Mutating an antibody Fv against a Fusobacteriales divergent AAA domain protein

The target was a divergent AAA domain protein from Fusobacteriales, possibly just one domain of it. The site combined its N-terminal helix and adjoining loops with a lysine-rich stretch of strands.

Target sequence: MNNRIKFLVSSSENQYLERKSARIEPLDILKHLVAFANADGGSLVIGVEDNGEVTGFNTSKAHKIEEFKNISLVKLKDTPLLAKYEIFDVKNKNKEEDKILVISVEPVYDKVIKSYDNNVYF

Starting Fv: VH: EVKLEESGGGLVQPGGSLKLSCAASGFTVSDYDMSWVRQTPDKRLELVAATYWTGSEKYYPDSVKGRFTISRDRAKNTLYLQMSSLKSEDTAMYYCTREDDLKIGAFDYWGQGTLVTVSA VL: DIVMTQSQKFMSTSVGDRVTVTCKASQNVDHLVAWYQQKPGQSPKGLIYSAKNRLSGVPDRFIGSGSGTDFTLTISNVQSGDLAEYFCQQSAGDNTTFGAGTKLELK

The predicted pose of the binder on its target:
Amino acid sequence: MNNRIKFLVSSSENQYLERKSARIEPLDILKHLVAFANADGGSLVIGVEDNGEVTGFNTSKAHKIEEFKNISLVKLKDTPLLAKYEIFDVKNKNKEEDKILVISVEPVYDKVIKSYDNNVYF
Amino acid sequence: EVKLEESGGGLVQPGGSLKLSCAASGFTVSDYDMSWVRQTPDKRLELVAATYWTGSEKYYPDSVKGRFTISRDRAKNTLYLQMSSLKSEDTAMYYCTREDDLKIGAFDYWGQGTLVTVSA
Amino acid sequence: DIVMTQSQKFMSTSVGDRVTVTCKASQNVDHLVAWYQQKPGQSPKGLIYSAKNRLSGVPDRFIGSGSGTDFTLTISNVQSGDLAEYFCQQSAGDNTTFGAGTKLELK
Repeated sequence: MNNRIKFLVSSSENQYLERKSARIEPLDILKHLVAFANADGGSLVIGVEDNGEVTGFNTSKAHKIEEFKNISLVKLKDTPLLAKYEIFDVKNKNKEEDKILVISVEPVYDKVIKSYDNNVYF
Repeated sequence: EVKLEESGGGLVQPGGSLKLSCAASGFTVSDYDMSWVRQTPDKRLELVAATYWTGSEKYYPDSVKGRFTISRDRAKNTLYLQMSSLKSEDTAMYYCTREDDLKIGAFDYWGQGTLVTVSA
Repeated sequence: DIVMTQSQKFMSTSVGDRVTVTCKASQNVDHLVAWYQQKPGQSPKGLIYSAKNRLSGVPDRFIGSGSGTDFTLTISNVQSGDLAEYFCQQSAGDNTTFGAGTKLELK
């Protein structure tokens, strides 16, 4: 049993775990990634609502997985931010096969990371 | 009605092999996370095999890893546990279990169990 | 592996009582705890998932609570049919693990 997927979907959000719908604008995830890097690291789960409901990437108005991966790679390429990208097969709230994207960020201790907009996030 | 029915248990010598079956009805086995949980004579419960609903992810604890294999047959709607290199500590009641994706982490249905006894 | 400890192996009660079964995890399991009831000669039956949510057909006198490391199953207005063994289980770790059980007996 892959308990990691279940933990990422079901556990409480905290300083190490944030969830966002795939309907969020891809650019808007960058503040969360920068905040993780400036703190103690963490994971952003895309395709899961704040209340734990799995909406995935097949719901209407969802952006594509590639848009979320590409925006972080392009906009943060000149920073020391290190991200790992994982895609998991899940069942969505309608019991249909779907996916979630997990972006895990390592902490950066020796400088403060600025996002593409020159803002600092924690 | 959801039902799980285990079979294939029995008496086997140490080092032997046994294949357990779990016939499922009322649902499609490949739509759910399925597991085998054993209960030893001292009543302790231990997960011994689990398979994610896609079939691509399987889990075994170190106590049985390399000796036990979980599998399923979609056409027969049946879950299997292939056990090899059996030891006396594998003596237990073996239950087939289902997990619903809406009831995360909980086994919502259990079969009646099938007894495996490993004795010289 | 995460160890789930049920410190009471046996608990004595009477019909109509309120009883609380405890379970402690060796590390944070958030709310990813389930509870099972097992009557003599029967397989386990699910009671609670995600620490506090009753499974279908479970009477509302069974109340799950807790998060993190400390969890309880409270049975209010104990009935004779509630005299069974109760197990907690976590699914936060890579390996799903169970408590050793607490047997509820008549005084």

All structures and outcomes here came from computational prediction, and none was measured. Numbering runs sequentially along each chain, with antibody residues marked heavy or light.

At the start, the light chain lay along the helical side, with CDR-L3 hydrogen bonding to target N3 and CDR-L1 covering target F7 and S10 to S12. Heavy D33 and E99 formed salt bridges with target K6, while heavy W53 rested against target V90, K91 and E97. Each design was built on the best one so far, the template.

1. After light H31N, the Fv was predicted to hold the target more loosely than the template did. The histidine in CDR-L1 had hydrogen bonded to the backbone of target S10 and leaned on S11. The mutant could not be placed reliably, so what the smaller amide did there remained unknown.

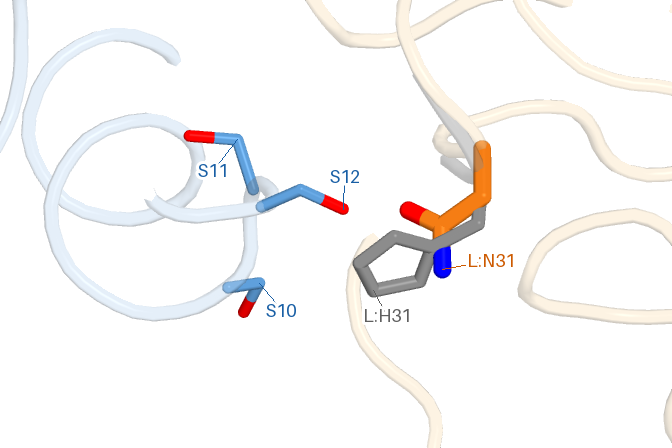
Light H31N beside target S10, S11 and S12, with the old side chain gray, the new one orange and target residues blue. Dashes in these pictures mark polar contacts in a single prediction; a bond that most other predictions lack is treated as absent in the text.

2. The design carrying heavy E99S underperformed the template in predicted binding. This CDR-H3 glutamate had lain against target K6 and paired with its charge. No dependable pose emerged, but a short, neutral serine cannot make that salt bridge, which probably explained the loss.

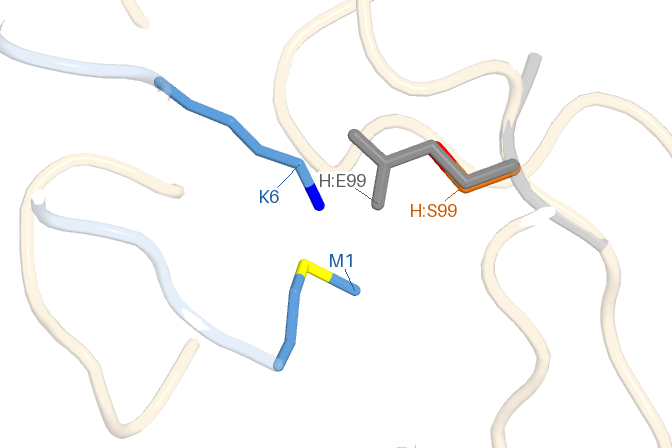
Heavy E99S laid onto the earlier pose, near target M1 and K6.

3. Predicted affinity after heavy A50P, light D30L and light S91T stood below the template's. Light D30 had hydrogen bonded to target S12, the light S91 backbone had bonded to target N3, and heavy A50 had grazed target M1. Leucine offers no side-chain hydrogen bonds, but with an uncertain pose and three changes, I could not assign blame.

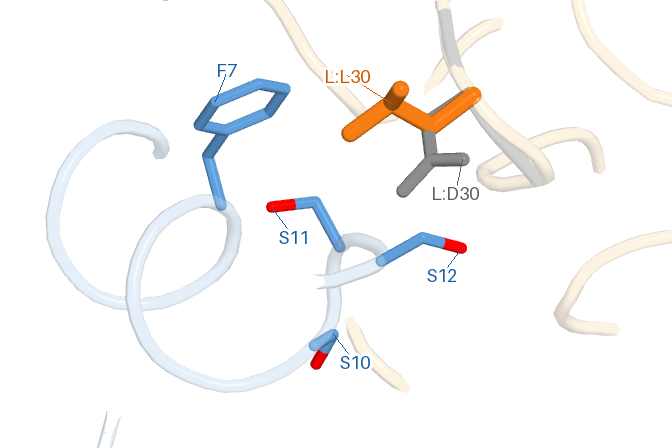
Light D30L laid onto the earlier pose, near target F7, S10, S11 and S12.

4. With heavy K103P, the Fv ranked above the template as a predicted binder and replaced it. The lysine had made no lasting contact, and proline only brushed target S10. Elsewhere, heavy E57 and E99 gained hydrogen bonds to target N2 and the M1 backbone, respectively, and heavy D101 gained a salt bridge to target K91. Target K6 lost its bridge to heavy D33 and some packing. Proline may have reshaped CDR-H3, and shedding a positive charge may have suited this basic site.

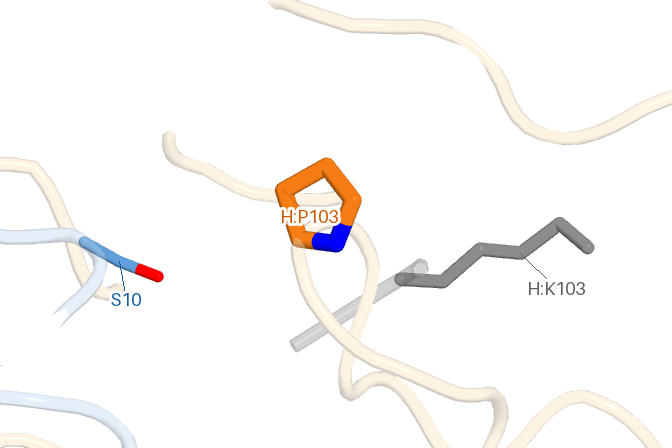
Heavy K103P near target S10, with the old binder laid onto the new pose.

5. After heavy D100E and light H31F, the modelled grip was looser than the template's. Heavy position 100 traded a glancing contact with target M1 for a salt bridge to K95, and the phenylalanine packed against target S12, which histidine had only skimmed. These apparent gains did not explain the decline.

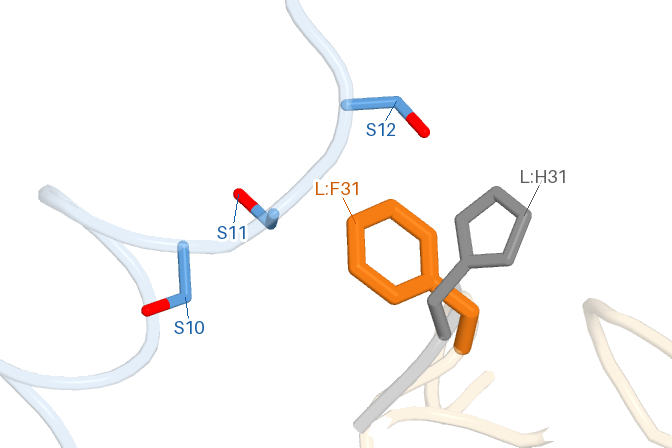
Light H31F beside target S10, S11 and S12.

6. The design carrying heavy W53F and light S50N outperformed the template in predicted binding, and both mutations were kept. The smaller CDR-H2 ring still covered target D89, V90 and E97, though no longer K91. In CDR-L2, asparagine just reached target S10, where serine had made no stable contact. A better ring fit or the added polar reach could have helped, but neither was tested alone.

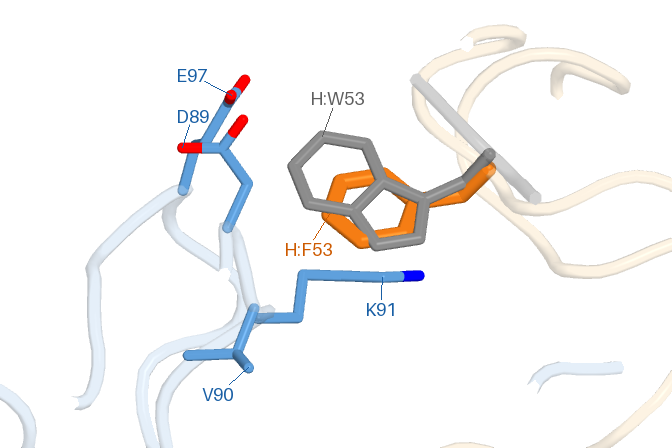
Heavy W53F against target D89, V90, K91 and E97.

7. Computed affinity after heavy F107Y, light S91Q and light T96M fell far below the template's. In CDR-L3, light S91 had hydrogen bonded to target N3 and K6, and light T96 to target N3, while heavy F107 had no regular partner on the target. No convincing complex formed in the model. Methionine lacks threonine's hydroxyl, and the longer side chains may have crowded the helix.

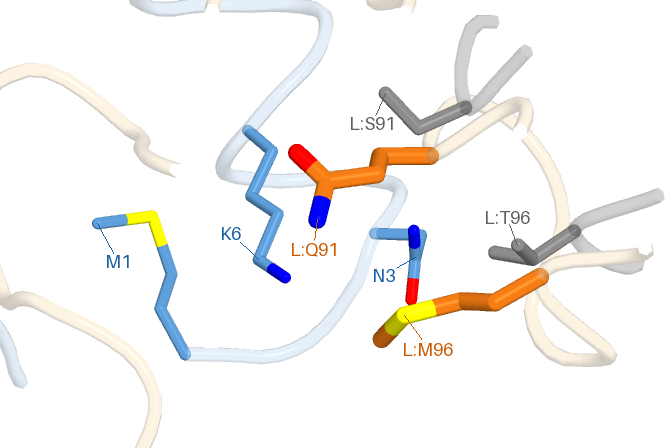
Light S91Q and T96M near target M1, N3 and K6.

8. With heavy E57L, light D30E and light G93I, the Fv was expected to rank far below the template as a binder. The original residues had hydrogen bonded to target N2, S12 and N3, respectively. The new pose was unreliable, but leucine removed a hydrogen-bond acceptor, glutamate lengthened another, and isoleucine could have strained the backbone through which glycine had bonded.

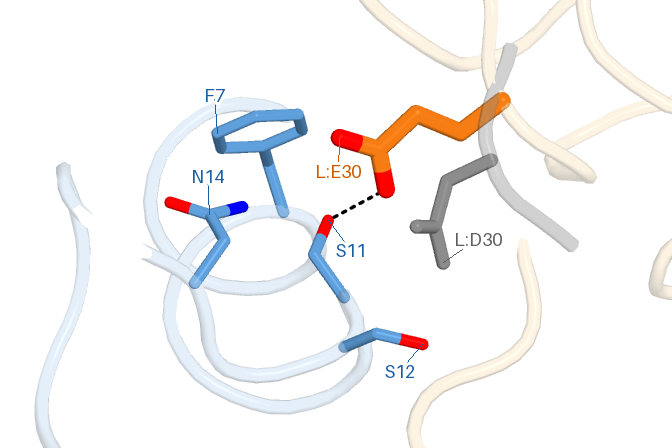
Light D30E near target F7, S11, S12 and N14.

9. After heavy D31S and L102N, the Fv was predicted to hold on less tightly than the template. Heavy position 31 kept its backbone bond to target K91. Heavy position 102, however, left target K6 and V9 for the N92 backbone and K93. The pose shifted, and heavy G105 lost its bond to target K6. I suspected that leucine's nonpolar surface had helped seat CDR-H3 on the helix, although that mutation was not isolated.

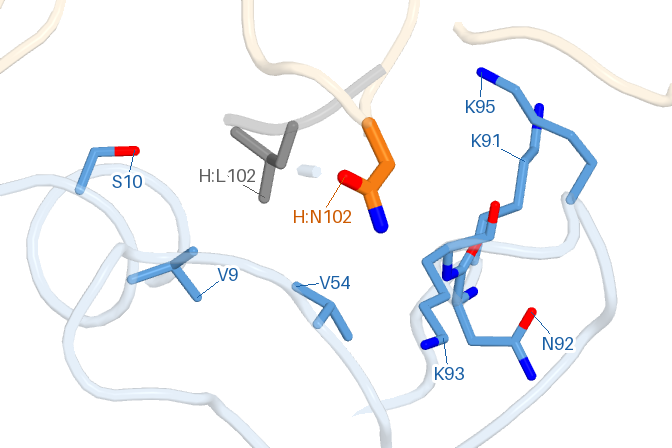
Heavy L102N among target V9, S10, K91, N92 and K93.

10. The design carrying heavy F53Y, heavy G105Q and light D30A fell far short of the template in predicted binding. Heavy F53 had sat on the target strands, heavy G105 had bonded through its backbone to target K6, and light D30 had bonded to target S12. Without a trustworthy pose, the added hydroxyl, the bulk replacing glycine and the missing carboxylate all remained suspects.

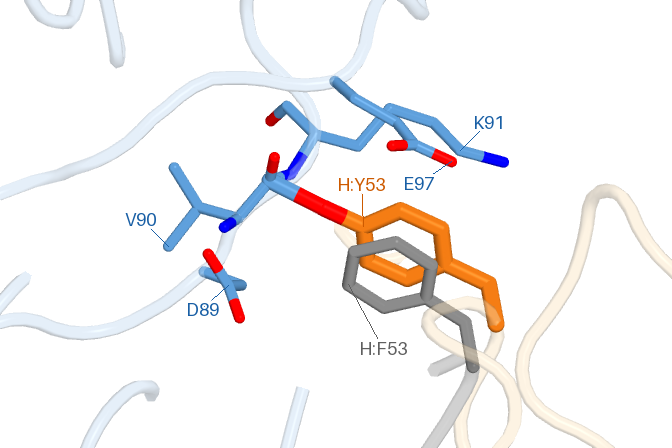
Heavy F53Y near target D89, V90, K91 and E97.

11. Predicted affinity after light A92P and D94S stood far below the template's. These CDR-L3 residues had only grazed target F7 and N3, respectively, and the mutant's placement was uncertain. Their neighbours, light S91 and G93, held target N3 through backbone bonds, so proline may have distorted that stretch of loop.

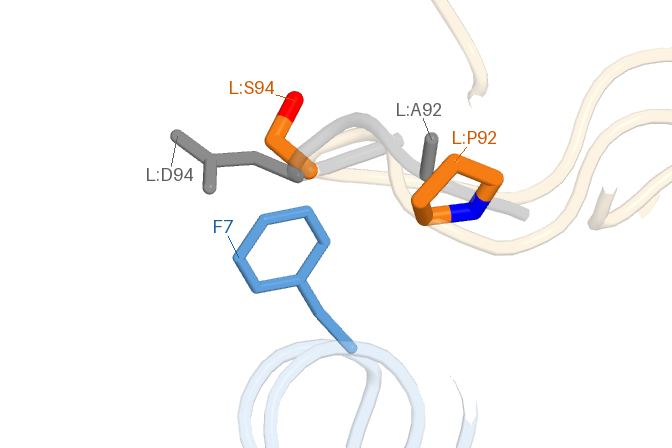
Light A92P and D94S with target F7.

12. With heavy S35N, heavy G105I and light S91E, the Fv ranked about level with the template as a predicted binder and was not adopted. Light E91 replaced a hydrogen bond to target K6 with a salt bridge and kept the backbone bond to N3. Heavy I105 packed against target K6 and S10 but lost glycine's backbone bond, and heavy E99 stopped packing against target M1. Heavy position 35 still lacked a steady contact. Gains and losses may have cancelled.

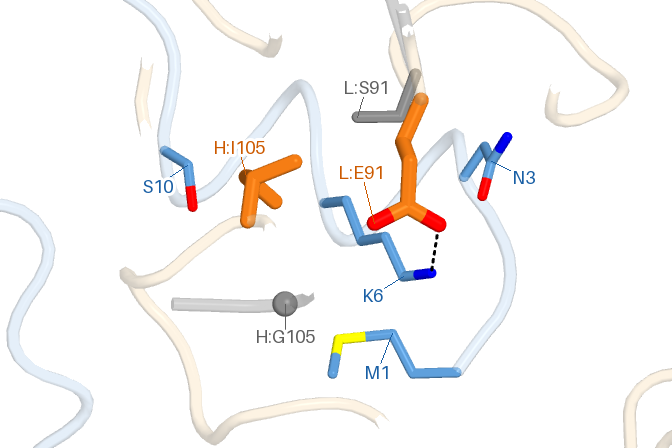
Light S91E and heavy G105I near target M1, N3, K6 and S10.

13. After heavy Y32E, the Fv was predicted to hold the target more tightly than the template, and the mutation was carried forward. The CDR-H1 tyrosine had scarcely met target K91, whereas glutamate formed a salt bridge with it. As a lone mutation, this was good evidence that the basic strands favored an acidic partner here.

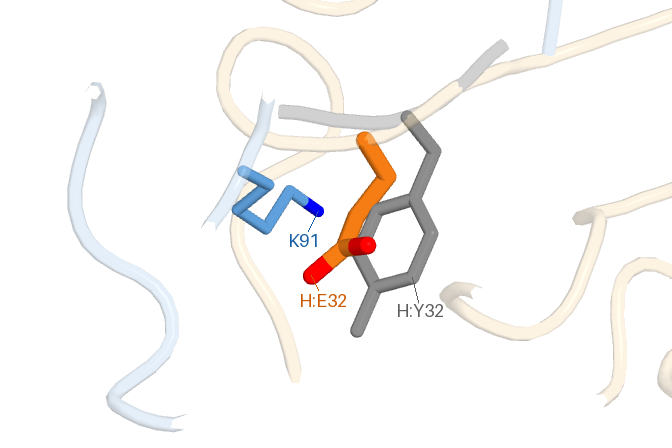
Heavy Y32E beside target K91.

14. The design carrying light D30Y underperformed the template in modelled binding. Aspartate had packed against target S11 and S12 and hydrogen bonded to the S12 side chain and backbone. Tyrosine lay against target F7 instead, and heavy P103 gained a backbone bond to target S10. Those gains apparently did not repay the lost hold on the serine loop.

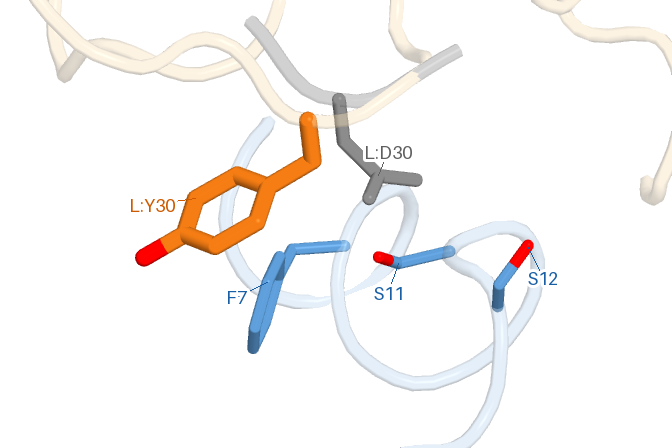
Light D30Y near target F7, S11 and S12.

15. Predicted affinity after light D30Y, H31N and A92G stood above the template's, making this the new template. Tyrosine again left target S12 for F7, and heavy P103 again bonded to target S10. This time light N31 hydrogen bonded to the backbones of target S10 and S12 and packed against S11, where histidine had bonded only to S12. Light G92 gave up a faint contact with target F7. Light D30Y and H31N had each lost alone, the latter on an earlier template, so asparagine plausibly took over the loop that tyrosine vacated. The glycine may also have contributed.

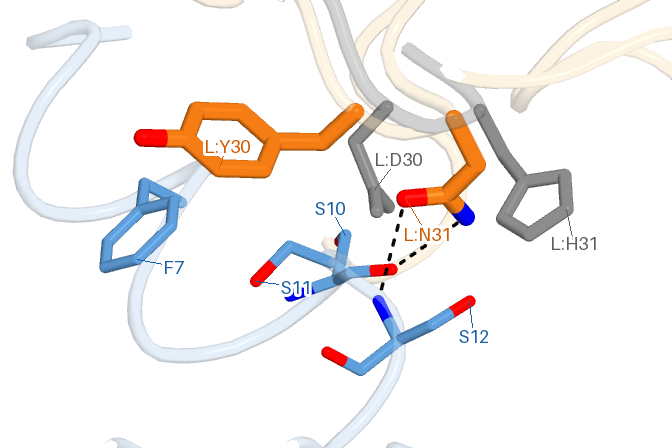
Light H31N and D30Y beside target F7, S10, S11 and S12.

16. With light D94S, the Fv was expected to rank alongside the template, which stayed in place. Both side chains made only marginal contact with target N3. This tolerance pointed toward proline as the problem in design 11, although the template had since changed.

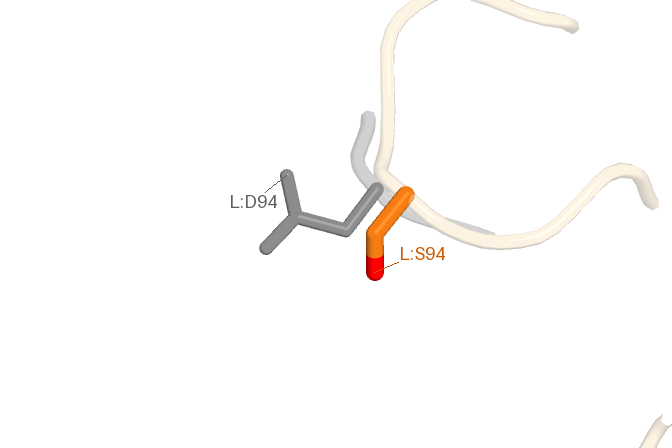
Light D94S, with no target residue close enough to be drawn.

17. After heavy G105T, the predicted hold was about as tight as the template's, and the mutation was not kept. Threonine exchanged the backbone bond to target K6 for packing against it. Heavy Y52 moved from target N2 to I5 and the D89 backbone, while heavy E99 and L102 lost contacts with target M1. It looked like an even trade.

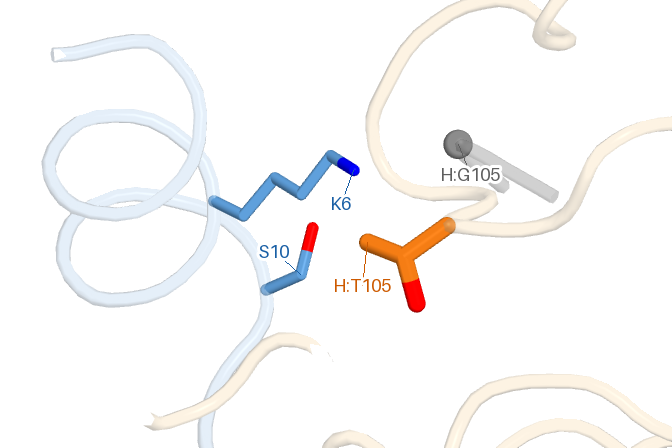
Heavy G105T near target K6 and S10.

Design 15 was the best overall, with a confidently modelled interface and predicted binding far better than at the start. It carried heavy Y32E, W53F and K103P with light D30Y, H31N, S50N and A92G.

Final Fv: VH: EVKLEESGGGLVQPGGSLKLSCAASGFTVSDEDMSWVRQTPDKRLELVAATYFTGSEKYYPDSVKGRFTISRDRAKNTLYLQMSSLKSEDTAMYYCTREDDLPIGAFDYWGQGTLVTVSA VL: DIVMTQSQKFMSTSVGDRVTVTCKASQNVYNLVAWYQQKPGQSPKGLIYNAKNRLSGVPDRFIGSGSGTDFTLTISNVQSGDLAEYFCQQSGGDNTTFGAGTKLELK

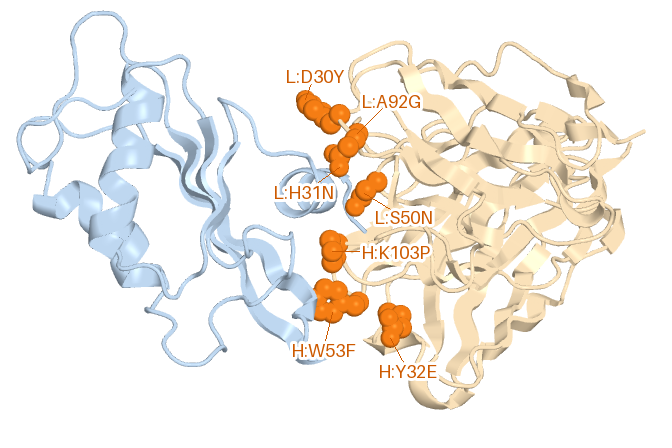
The final complex, with the target pale blue, the binder pale orange and side chains that differ from the start as orange spheres.

Taken together, the predictions favored acids facing the target's lysines: heavy E32 at target K91, heavy D101 at target K91 and K95, and heavy E99 at target K6. Nonpolar packing came from heavy F53 on the strands and heavy L102 on the helix, and proline was preferred to lysine at heavy 103. In CDR-L1, aromatic light Y30 on target F7 was favored only in the company of light N31, which bonded to the serine loop, and light G92. The target's N terminus called for hydrogen bonds, from heavy E57 to target N2 and from light T96 and the light S91 and G93 backbones to target N3.

The predictions tolerated serine at light 94 and threonine at heavy 105, but disfavored removing the heavy E99 charge or giving up bonds to target S12 without replacement. Proline at light 92, bulky nonpolar residues at light 93 or 96, and a polar residue at heavy 102 also looked best avoided, though each was seen only alongside other mutations.